Student: The target is a transcriptional regulator from Bombilactobacillus bombi, possibly just one domain: MTIGQKIKKLRHAQHITQTELGQHLNMTKSTVSMWERGERTPDISTVIKLAQYFQVSTDYLLDKNAPSKTLNDSSISDLGLILEELLLVIKQNSNLQFWGQPATKSQIARLQTALEITIKLNKNENK

The starting binder is a nanobody, numbered sequentially along its chain: QVQLVESGGGLVQPGRSLRLSCAASGFTLSYYNVAWYRQAPGKQRELVASIYNNGNPFYADSVKGRFTISRDNGKNTVYLQMNSLKPEDTAVYYCNVIRFTYWGQGTQVTVSS

Folding the sequences together gives this model.
Amino acid sequence: MTIGQKIKKLRHAQHITQTELGQHLNMTKSTVSMWERGERTPDISTVIKLAQYFQVSTDYLLDKNAPSKTLNDSSISDLGLILEELLLVIKQNSNLQFWGQPATKSQIARLQTALEITIKLNKNENK
Amino acid sequence: QVQLVESGGGLVQPGRSLRLSCAASGFTLSYYNVAWYRQAPGKQRELVASIYNNGNPFYADSVKGRFTISRDNGKNTVYLQMNSLKPEDTAVYYCNVIRFTYWGQGTQVTVSS
């Protein structure tokens, strides 16, 4: 997918118009429309603003072969955040896999339970 | 268990105020950008306000000056203070965690005389 196609997909998922997205970016509706059609490429400062608003990586936006945004972590130093985001990925996605095979309901439940227990225990240990 | 729950809606007369809450449990809301949307019957869902994880707000033109979005990270909650309510503000209000397109169930706001 091109960056313009990714912008359109992100905007549609958030139910916002090209005008509304432009307002966040200090850009016109026309400029957003040109990005989405591939007639113009947003500059690097605009790519950064898009990544900040949608909270996706710039790699996701710029790399046409990037995977879906189901898990995207540019910081590996905060394991608590990573575990919480993995719980959100599980909740928001229905087609997850383990090693290329569709995850079963029991595999997902085990993962979710392990993540929840670890988060609770580690948060309590700061006493 | 991950949850996002809106509250604070109700029936009010024009000119009155309401404060909506969007409370998260099971994850830390302070890391995420959050938006309030609304949907009136027969209309498309529209953006009302958003707040970045750093506290910077954005408002749709239709609510600017009347609505204030804020966050209380200690309570894991985002608020929408709605002042000078008008009948055209009548809608179901939803909060949304933008990163995951994660929606609450919504809270009804009805403004009528």
């Amino acid at each position: 997918m091109t960056i313009g196609q990714k912008i359109k997909k992100l905007r549609h998922a958030q139910h916002i118009t090209q005008t509304e997205l432009g307002q966040h970016l200090n850009m016109t509706k026309s400029t957003v429309s040109m990005w989405e059609r591939g007639e113009r490429t947003p500059d690097i400062s605009t790519v950064i603003k898009l990544a900040q608003y949608f909270q996706v990586s710039t790699d996701y936006l710029l790399d046409k072969n990037a995977p879906s945004k189901t898990l995207n972590d540019s910081s590996i130093s905060d394991l608590g955040l990573i575990l919480e985001e993995l719980l959100l990925v599980i909740k928001q996605n229905s087609n997850l896999q383990f090693w290329g095979q569709p995850a079963t309901k029991s595999q997902i439940a085990r993962l979710q339970t392990a993540l929840e227990i670890t988060i609770k225990l580690n948060k309590n240990e700061n006493k | 268990q991950v949850q996002l729950v809106e509250s604070g809606g109700g029936l009010v007369q024009p000119g009155r105020s309401l404060r909506l809450s969007c409370a998260a449990s099971g994850f830390t809301l302070s890391y995420y950008n959050v938006a309030w949307y609304r949907q009136a019957p027969g209309k498309q869902r529209e953006l009302v306000a958003s707040i970045y994880n750093n506290g910077n707000p954005f408002y749709a033109d239709s609510v600017k000056g009347r609505f204030t979005i804020s966050r209380d990270n200690g309570k894991n909650t985002v608020y929408l203070q709605m002042n000078s309510l008008k009948p055209e503000d009548t809608a179901v209000y939803y909060c949304n965690v933008i990163r995951f397109t994660y929606w609450g169930q919504g809270t009804q706001v009805t403004v009528s005389s």

Where do they meet?

Tutor: The site spans the target's Ala13 to His24, Gln52 to Gln55, a loop around Thr70, and the helix from Leu81 to Gln92. All structures and binding changes here are computed, not measured.

Student: Would you expect the binder swaps Tyr31→Gln/Tyr52→Glu/Thr101→Asn to destabilise the complex?

Tutor: No, it is likely stabilised. In CDR1, Gln31 keeps tyrosine's contacts with the target's Gln55 and Leu81. In CDR2, Glu52 gives up packing on the target's Tyr53 but hydrogen-bonds to Gln52. In CDR3, Asn101 trades packing on the target's Ala13 for a hydrogen bond to its backbone. These polar matches may explain the gain, though no swap is isolated. This becomes the best design so far.

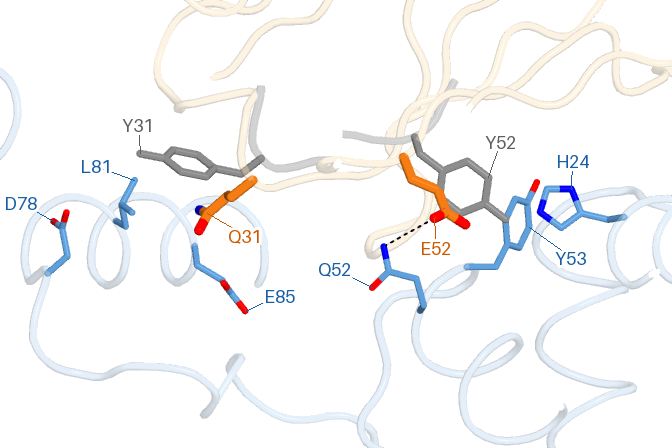
Tyr31→Gln/Tyr52→Glu near the target's Gln52, Tyr53 and Leu81, with old side chains gray, new ones orange and target residues blue. In every panel, a dashed line is a polar contact in that particular model; the text goes by what most predictions agree on, which may be fewer bonds.

Student: Is binding gained or reduced with Arg99→Asp/Phe100→Tyr/Tyr102→Trp, all in CDR3?

Tutor: Greatly reduced, by prediction, with no reliable docking. Arg99 forms a salt bridge with the target's Glu85, while Phe100 and Tyr102 lie against that same helix. Aspartate would face Glu85 with a like charge, a plausible cause.

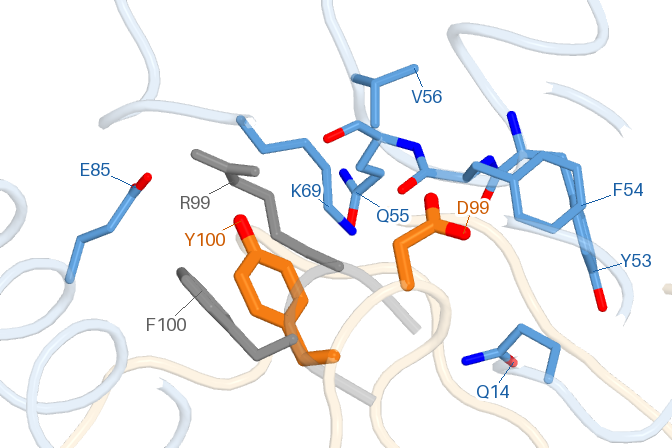
Arg99→Asp/Phe100→Tyr overlaid on the earlier pose, near the target's Gln55 and Glu85.

Student: How would you characterise the impact of Asn54→Ser/Arg99→Leu/Phe100→Met on the bound state?

Tutor: It is predicted to be severely destabilised, leaving the arrangement uncertain. CDR2's Asn54 only grazes the target. But leucine cannot reproduce Arg99's salt bridge or its hydrogen bonds to the target's backbone, and methionine lacks the ring that Phe100 rests on the target's Leu88 and Val89.

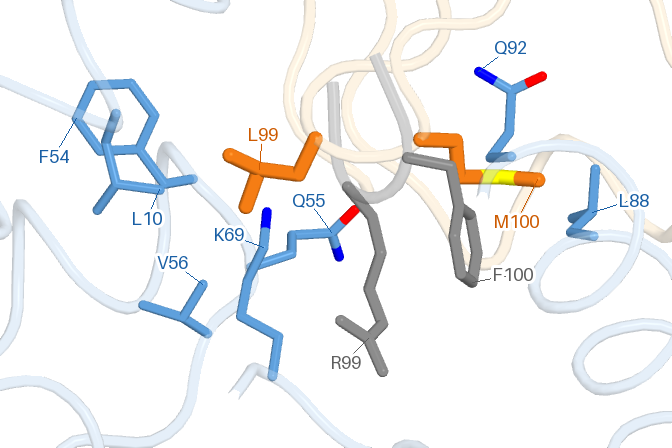
Arg99→Leu/Phe100→Met overlaid on the earlier pose, near the target's Gln55, Leu88 and Gln92.

Student: Is Gly26→Asp/Phe27→Gly/Tyr102→Lys likely to gain or lose affinity?

Tutor: Likely to lose a great deal. None of the new residues holds a steady contact. CDR1's Phe27 no longer covers the target's Glu84 and Leu88, position 102 leaves Gln92, and framework Val2 slips off Leu87 and Lys91. Lost packing along this helix probably matters.

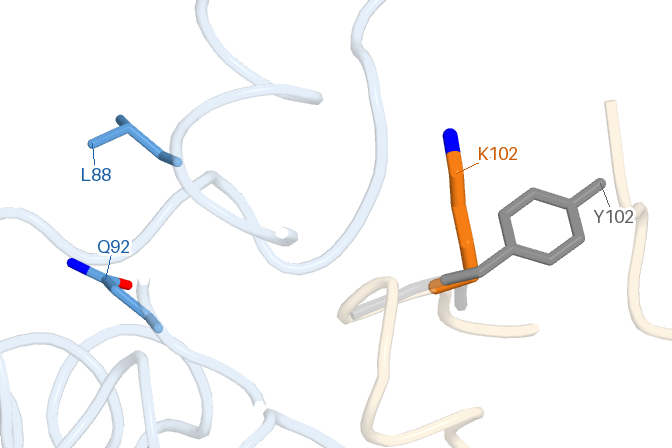
Tyr102→Lys near the target's Leu88 and Gln92.

Student: Judge Tyr32→His/Glu52→Asp/Ile98→His: does binding drop?

Tutor: Yes, predicted binding drops steeply, and no convincing pose emerges. CDR3's Ile98 nestles against the target's Tyr53 and Phe54, where polar histidine may fit poorly. The shorter His32 and Asp52 might also fall short of the target's Glu85 and Gln52, respectively.

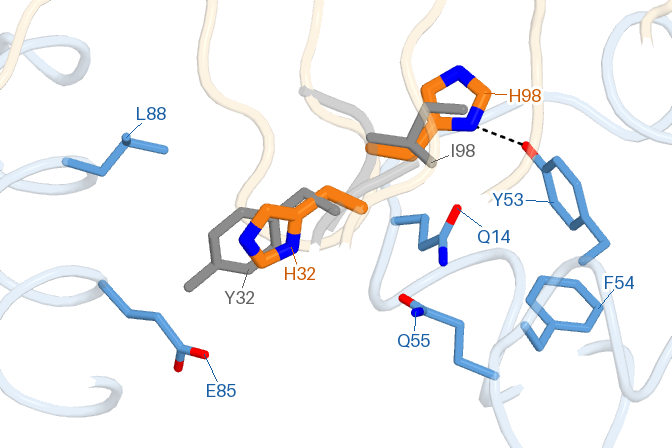
Ile98→His/Tyr32→His near the target's Tyr53, Phe54, Glu85 and Leu88.

Student: Would you expect Gln31→Arg/Asn33→His/Arg99→Ile to destabilise the complex?

Tutor: Yes, probably severely; its geometry is unresolved. All the original residues touch the target's Gln55. CDR1's compact Asn33 also hydrogen-bonds to the backbone of the target's Gln52 and Tyr53, which a ring may struggle to copy, and isoleucine removes the charge facing Glu85.

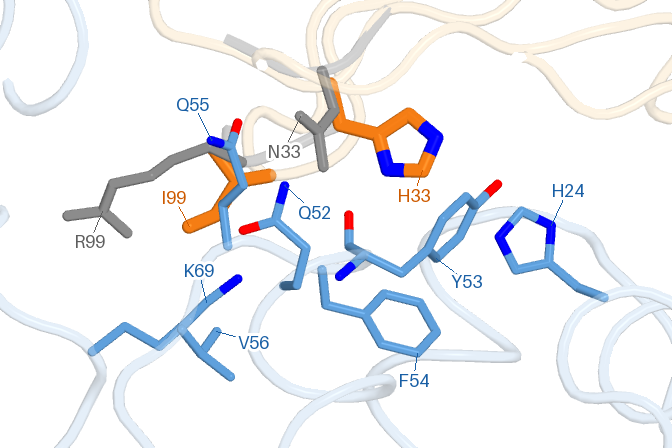
Arg99→Ile/Asn33→His overlaid on the earlier pose, near the target's Gln52, Tyr53 and Gln55.

Student: Is binding gained or reduced with Ser50→Arg/Asn53→Ser/Tyr102→Asn?

Tutor: Sharply reduced in the prediction, without a trustworthy pose. CDR2's Ser50 just brushes the target's His24 and Tyr53, so arginine may not have room. The other swaps endanger Asn53's hydrogen bond to the target's Gln52 and Tyr102's packing on Gln92.

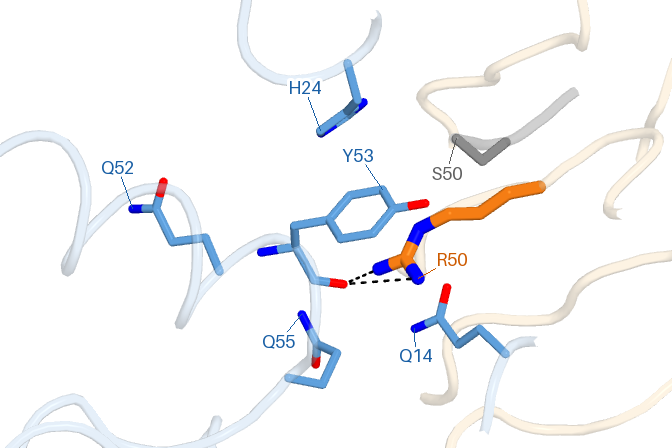
Ser50→Arg near the target's His24 and Tyr53.

Student: What does Phe27→Tyr/Tyr32→His/Asn54→Thr do to the bound state?

Tutor: It is predicted to be strongly destabilised. Tyr27 has no lasting contact, and His32 gives up the target's Glu85 and Leu88, merely skimming Gln55. Thr54 stays marginal, so I suspect CDR1's loosened hold on the helix.

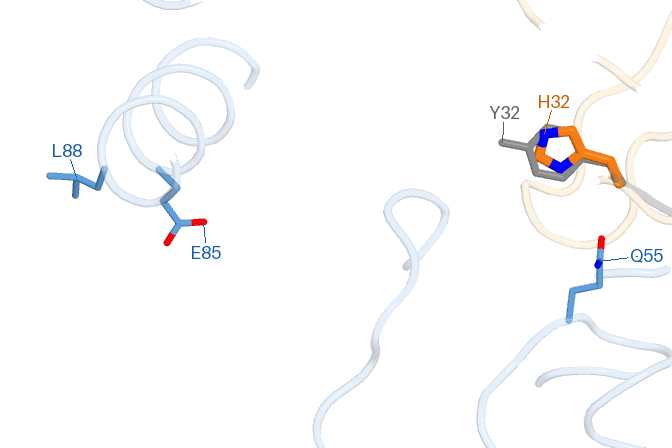
Tyr32→His near the target's Gln55, Glu85 and Leu88.

Student: Assess Arg99→Lys/Phe100→Tyr/Tyr102→Leu: is affinity likely gained or lost?

Tutor: Likely gained. Lys99 keeps the salt bridge to the target's Glu85 and, though it drops the hydrogen bond to Gln55, adds bonds to Lys69 and Asn72. Tyr100 retains phenylalanine's packing and hydrogen-bonds to Glu85, while the binder's Tyr32 stops doing so. Leu102 packs against the target's Lys91 as well as Gln92. The swaps share the credit, and this is now the best design so far.

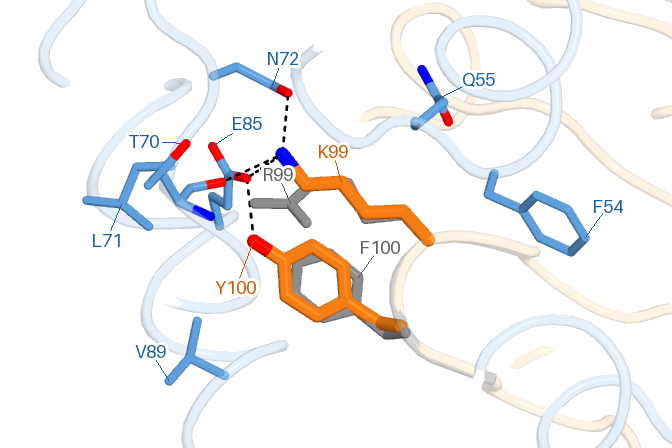
Arg99→Lys/Phe100→Tyr near the target's Thr70, Asn72, Glu85 and Val89.

Student: Does binding drop with Gly26→Ala/Gln31→Tyr/Ile98→Leu?

Tutor: Yes, a large drop is predicted. Ala26 remains peripheral and Tyr31 repeats glutamine's contacts. Leu98 keeps the target's Gln14 but loses Tyr53 and Phe54, and framework Tyr37 leaves the target's Ile16. Isoleucine's shape, beyond its hydrophobicity, may matter here.

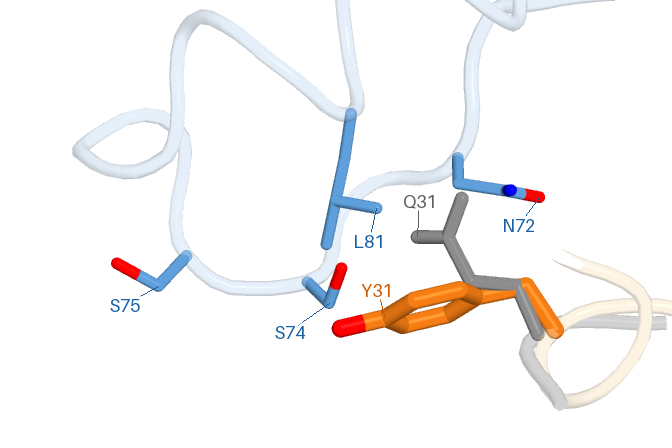
Gln31→Tyr near the target's Ser75 and Leu81.

Student: Would you expect Phe27→Tyr/Glu52→Leu/Lys99→Arg to destabilise the complex?

Tutor: Yes, likely by a lot, with no dependable placement. Leucine cannot make Glu52's hydrogen bond to the target's Gln52, and Tyr27 brings a hydroxyl near hydrophobic Leu88. Arginine keeps the charge and featured in earlier well-docked designs, so it hardly explains this alone.

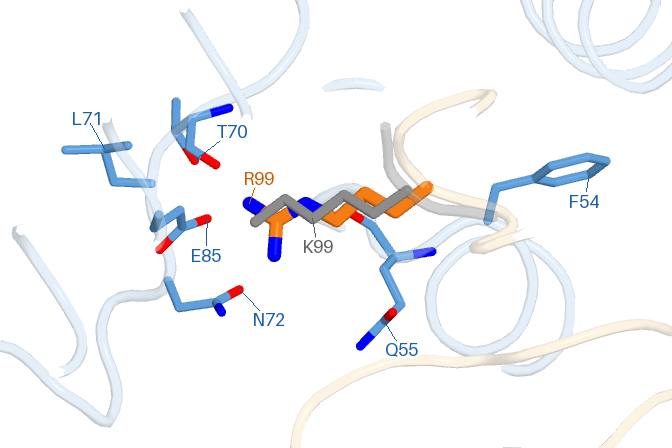
Lys99→Arg overlaid on the earlier pose, near the target's Thr70, Asn72 and Glu85.

Student: Is binding gained or reduced with Gln31→Lys/Tyr32→Phe/Asn33→Asp?

Tutor: Predicted binding is much reduced, and the docking is doubtful. Phenylalanine could still cover the target's Leu88, and position 31 bonds through its backbone. Aspartate, however, lacks the amide hydrogens that Asn33 presumably offers to the target's backbone carbonyls.

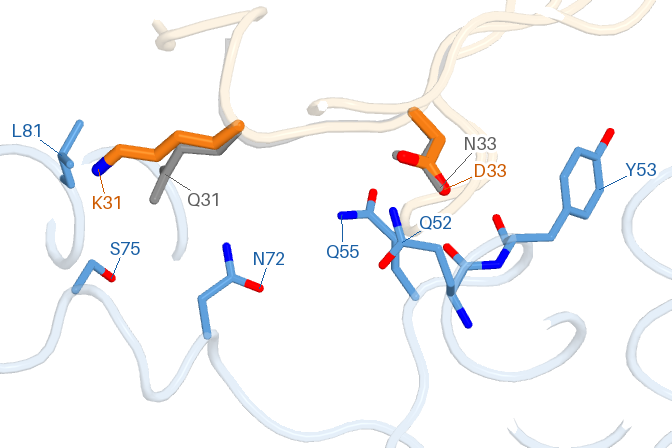
Asn33→Asp/Gln31→Lys overlaid on the earlier pose, near the target's Gln52, Tyr53, Gln55 and Leu81.

Student: How would you characterise the impact of Thr28→Asp/Asn33→Tyr/Leu102→Ala on the bound state?

Tutor: Heavily destabilising, by prediction, with no settled pose. CDR1's Thr28 hydrogen-bonds to the target's Glu84, which would repel aspartate. Tyrosine may be too bulky for Asn33's place, and alanine too short to reach the target's Lys91 and Gln92.

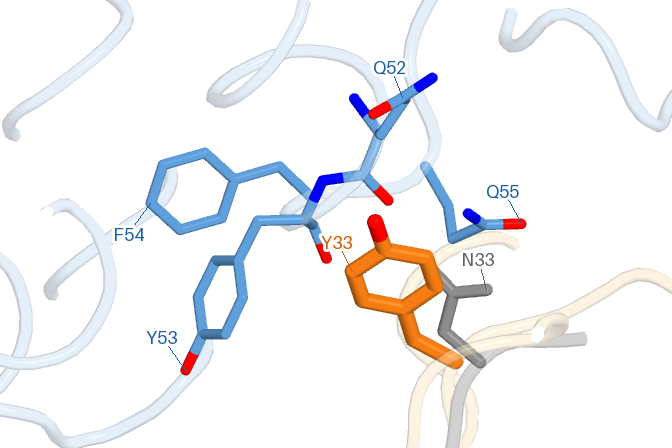
Asn33→Tyr near the target's Gln52, Tyr53 and Gln55.

Student: Is Gly26→Ser/Phe58→Thr/Lys99→Arg likely to gain or lose affinity?

Tutor: Likely to lose substantially. Ser26 makes no stable contact. CDR2's Thr58 hydrogen-bonds to the target's His24 but loses phenylalanine's packing on Gln23. Arg99 keeps the salt bridge and trades the hydrogen bond to Asn72 for one to Gln55. Elsewhere, the binder's Tyr37 and Tyr100 lose hydrogen bonds to the target's Gln14 and Gln92. These mixed changes don't clearly explain so large a loss.

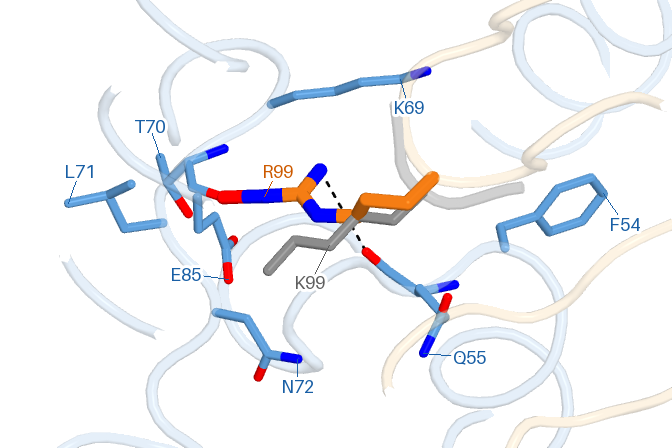
Lys99→Arg near the target's Gln55, Asn72 and Glu85.

Student: Judge Gln31→Ser/Tyr32→His/Tyr100→Leu: does binding drop?

Tutor: Yes, it is expected to fall steeply, and no pose is credible. Both tyrosines rest on the target's Leu88, and leucine cannot supply Tyr100's hydrogen bond to Glu85. Serine may also miss Gln31's contact with the target's Leu81.

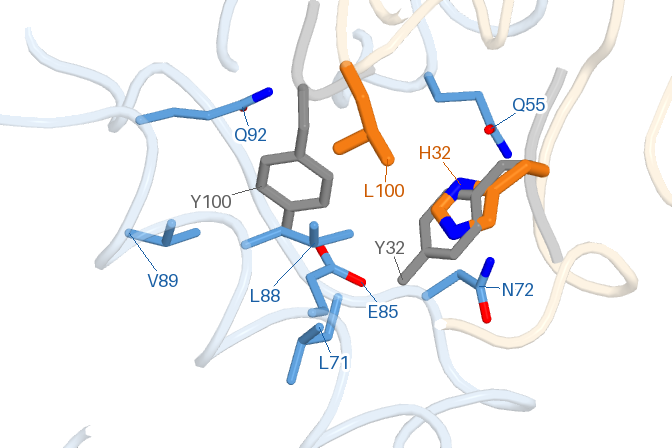
Tyr100→Leu/Tyr32→His near the target's Glu85, Leu88 and Val89.

Student: Would you expect Phe27→Tyr/Ile98→Leu/Tyr100→Val to destabilise the complex?

Tutor: Yes, a major loss is likely, again without a clear pose. Valine is probably too small to span the target's Glu85 to Gln92 as Tyr100 does. Tyr27 and Leu98 each lacked their predecessors' packing in earlier candidates, so they may contribute.

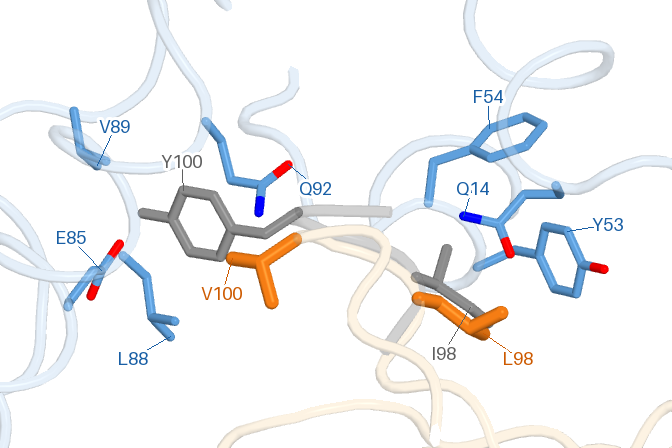
Tyr100→Val/Ile98→Leu near the target's Tyr53, Phe54, Glu85 and Leu88.

Student: Which design comes out best overall?

Tutor: The one carrying Tyr31→Gln/Tyr52→Glu/Arg99→Lys/Phe100→Tyr/Thr101→Asn/Tyr102→Leu. It has a confidently modelled interface and is predicted to bind far better than the start: QVQLVESGGGLVQPGRSLRLSCAASGFTLSQYNVAWYRQAPGKQRELVASIENNGNPFYADSVKGRFTISRDNGKNTVYLQMNSLKPEDTAVYYCNVIKYNLWGQGTQVTVSS

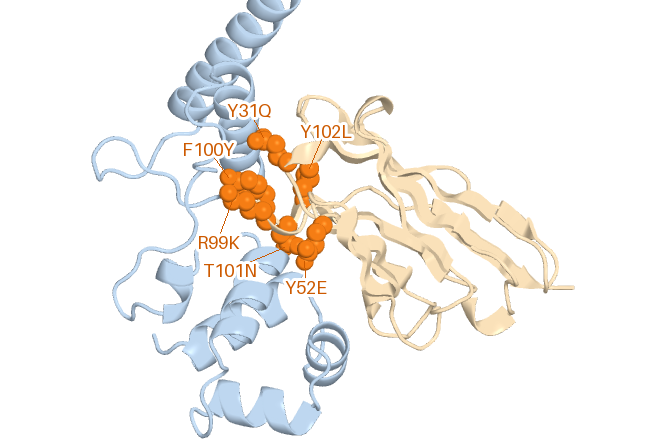
The final complex, target pale blue and binder pale orange, with side chains changed from the start as orange spheres.

Student: What does this target want from a binder?

Tutor: Since swaps always come in groups, each preference is an inference. The predictions favor a positive charge at binder position 99, facing the target's Glu85, and aromatic rings at 27, 32 and 100 over Leu88, with phenylalanine at 27 and tyrosine at the others. They favor isoleucine at 98 against the target's Tyr53 and Phe54, and leucine at 102 against Lys91 and Gln92.

The favored polar residues are the binder's Thr28 for the target's Glu84, Asn33 for the backbone from Gln52 to Gln55, Glu52 for Gln52, and Asn101 for Ala13 and Gln14. The predictions argue against acids facing Glu84 or Glu85, bulk at binder positions 33 and 50, and smaller side chains over Leu88.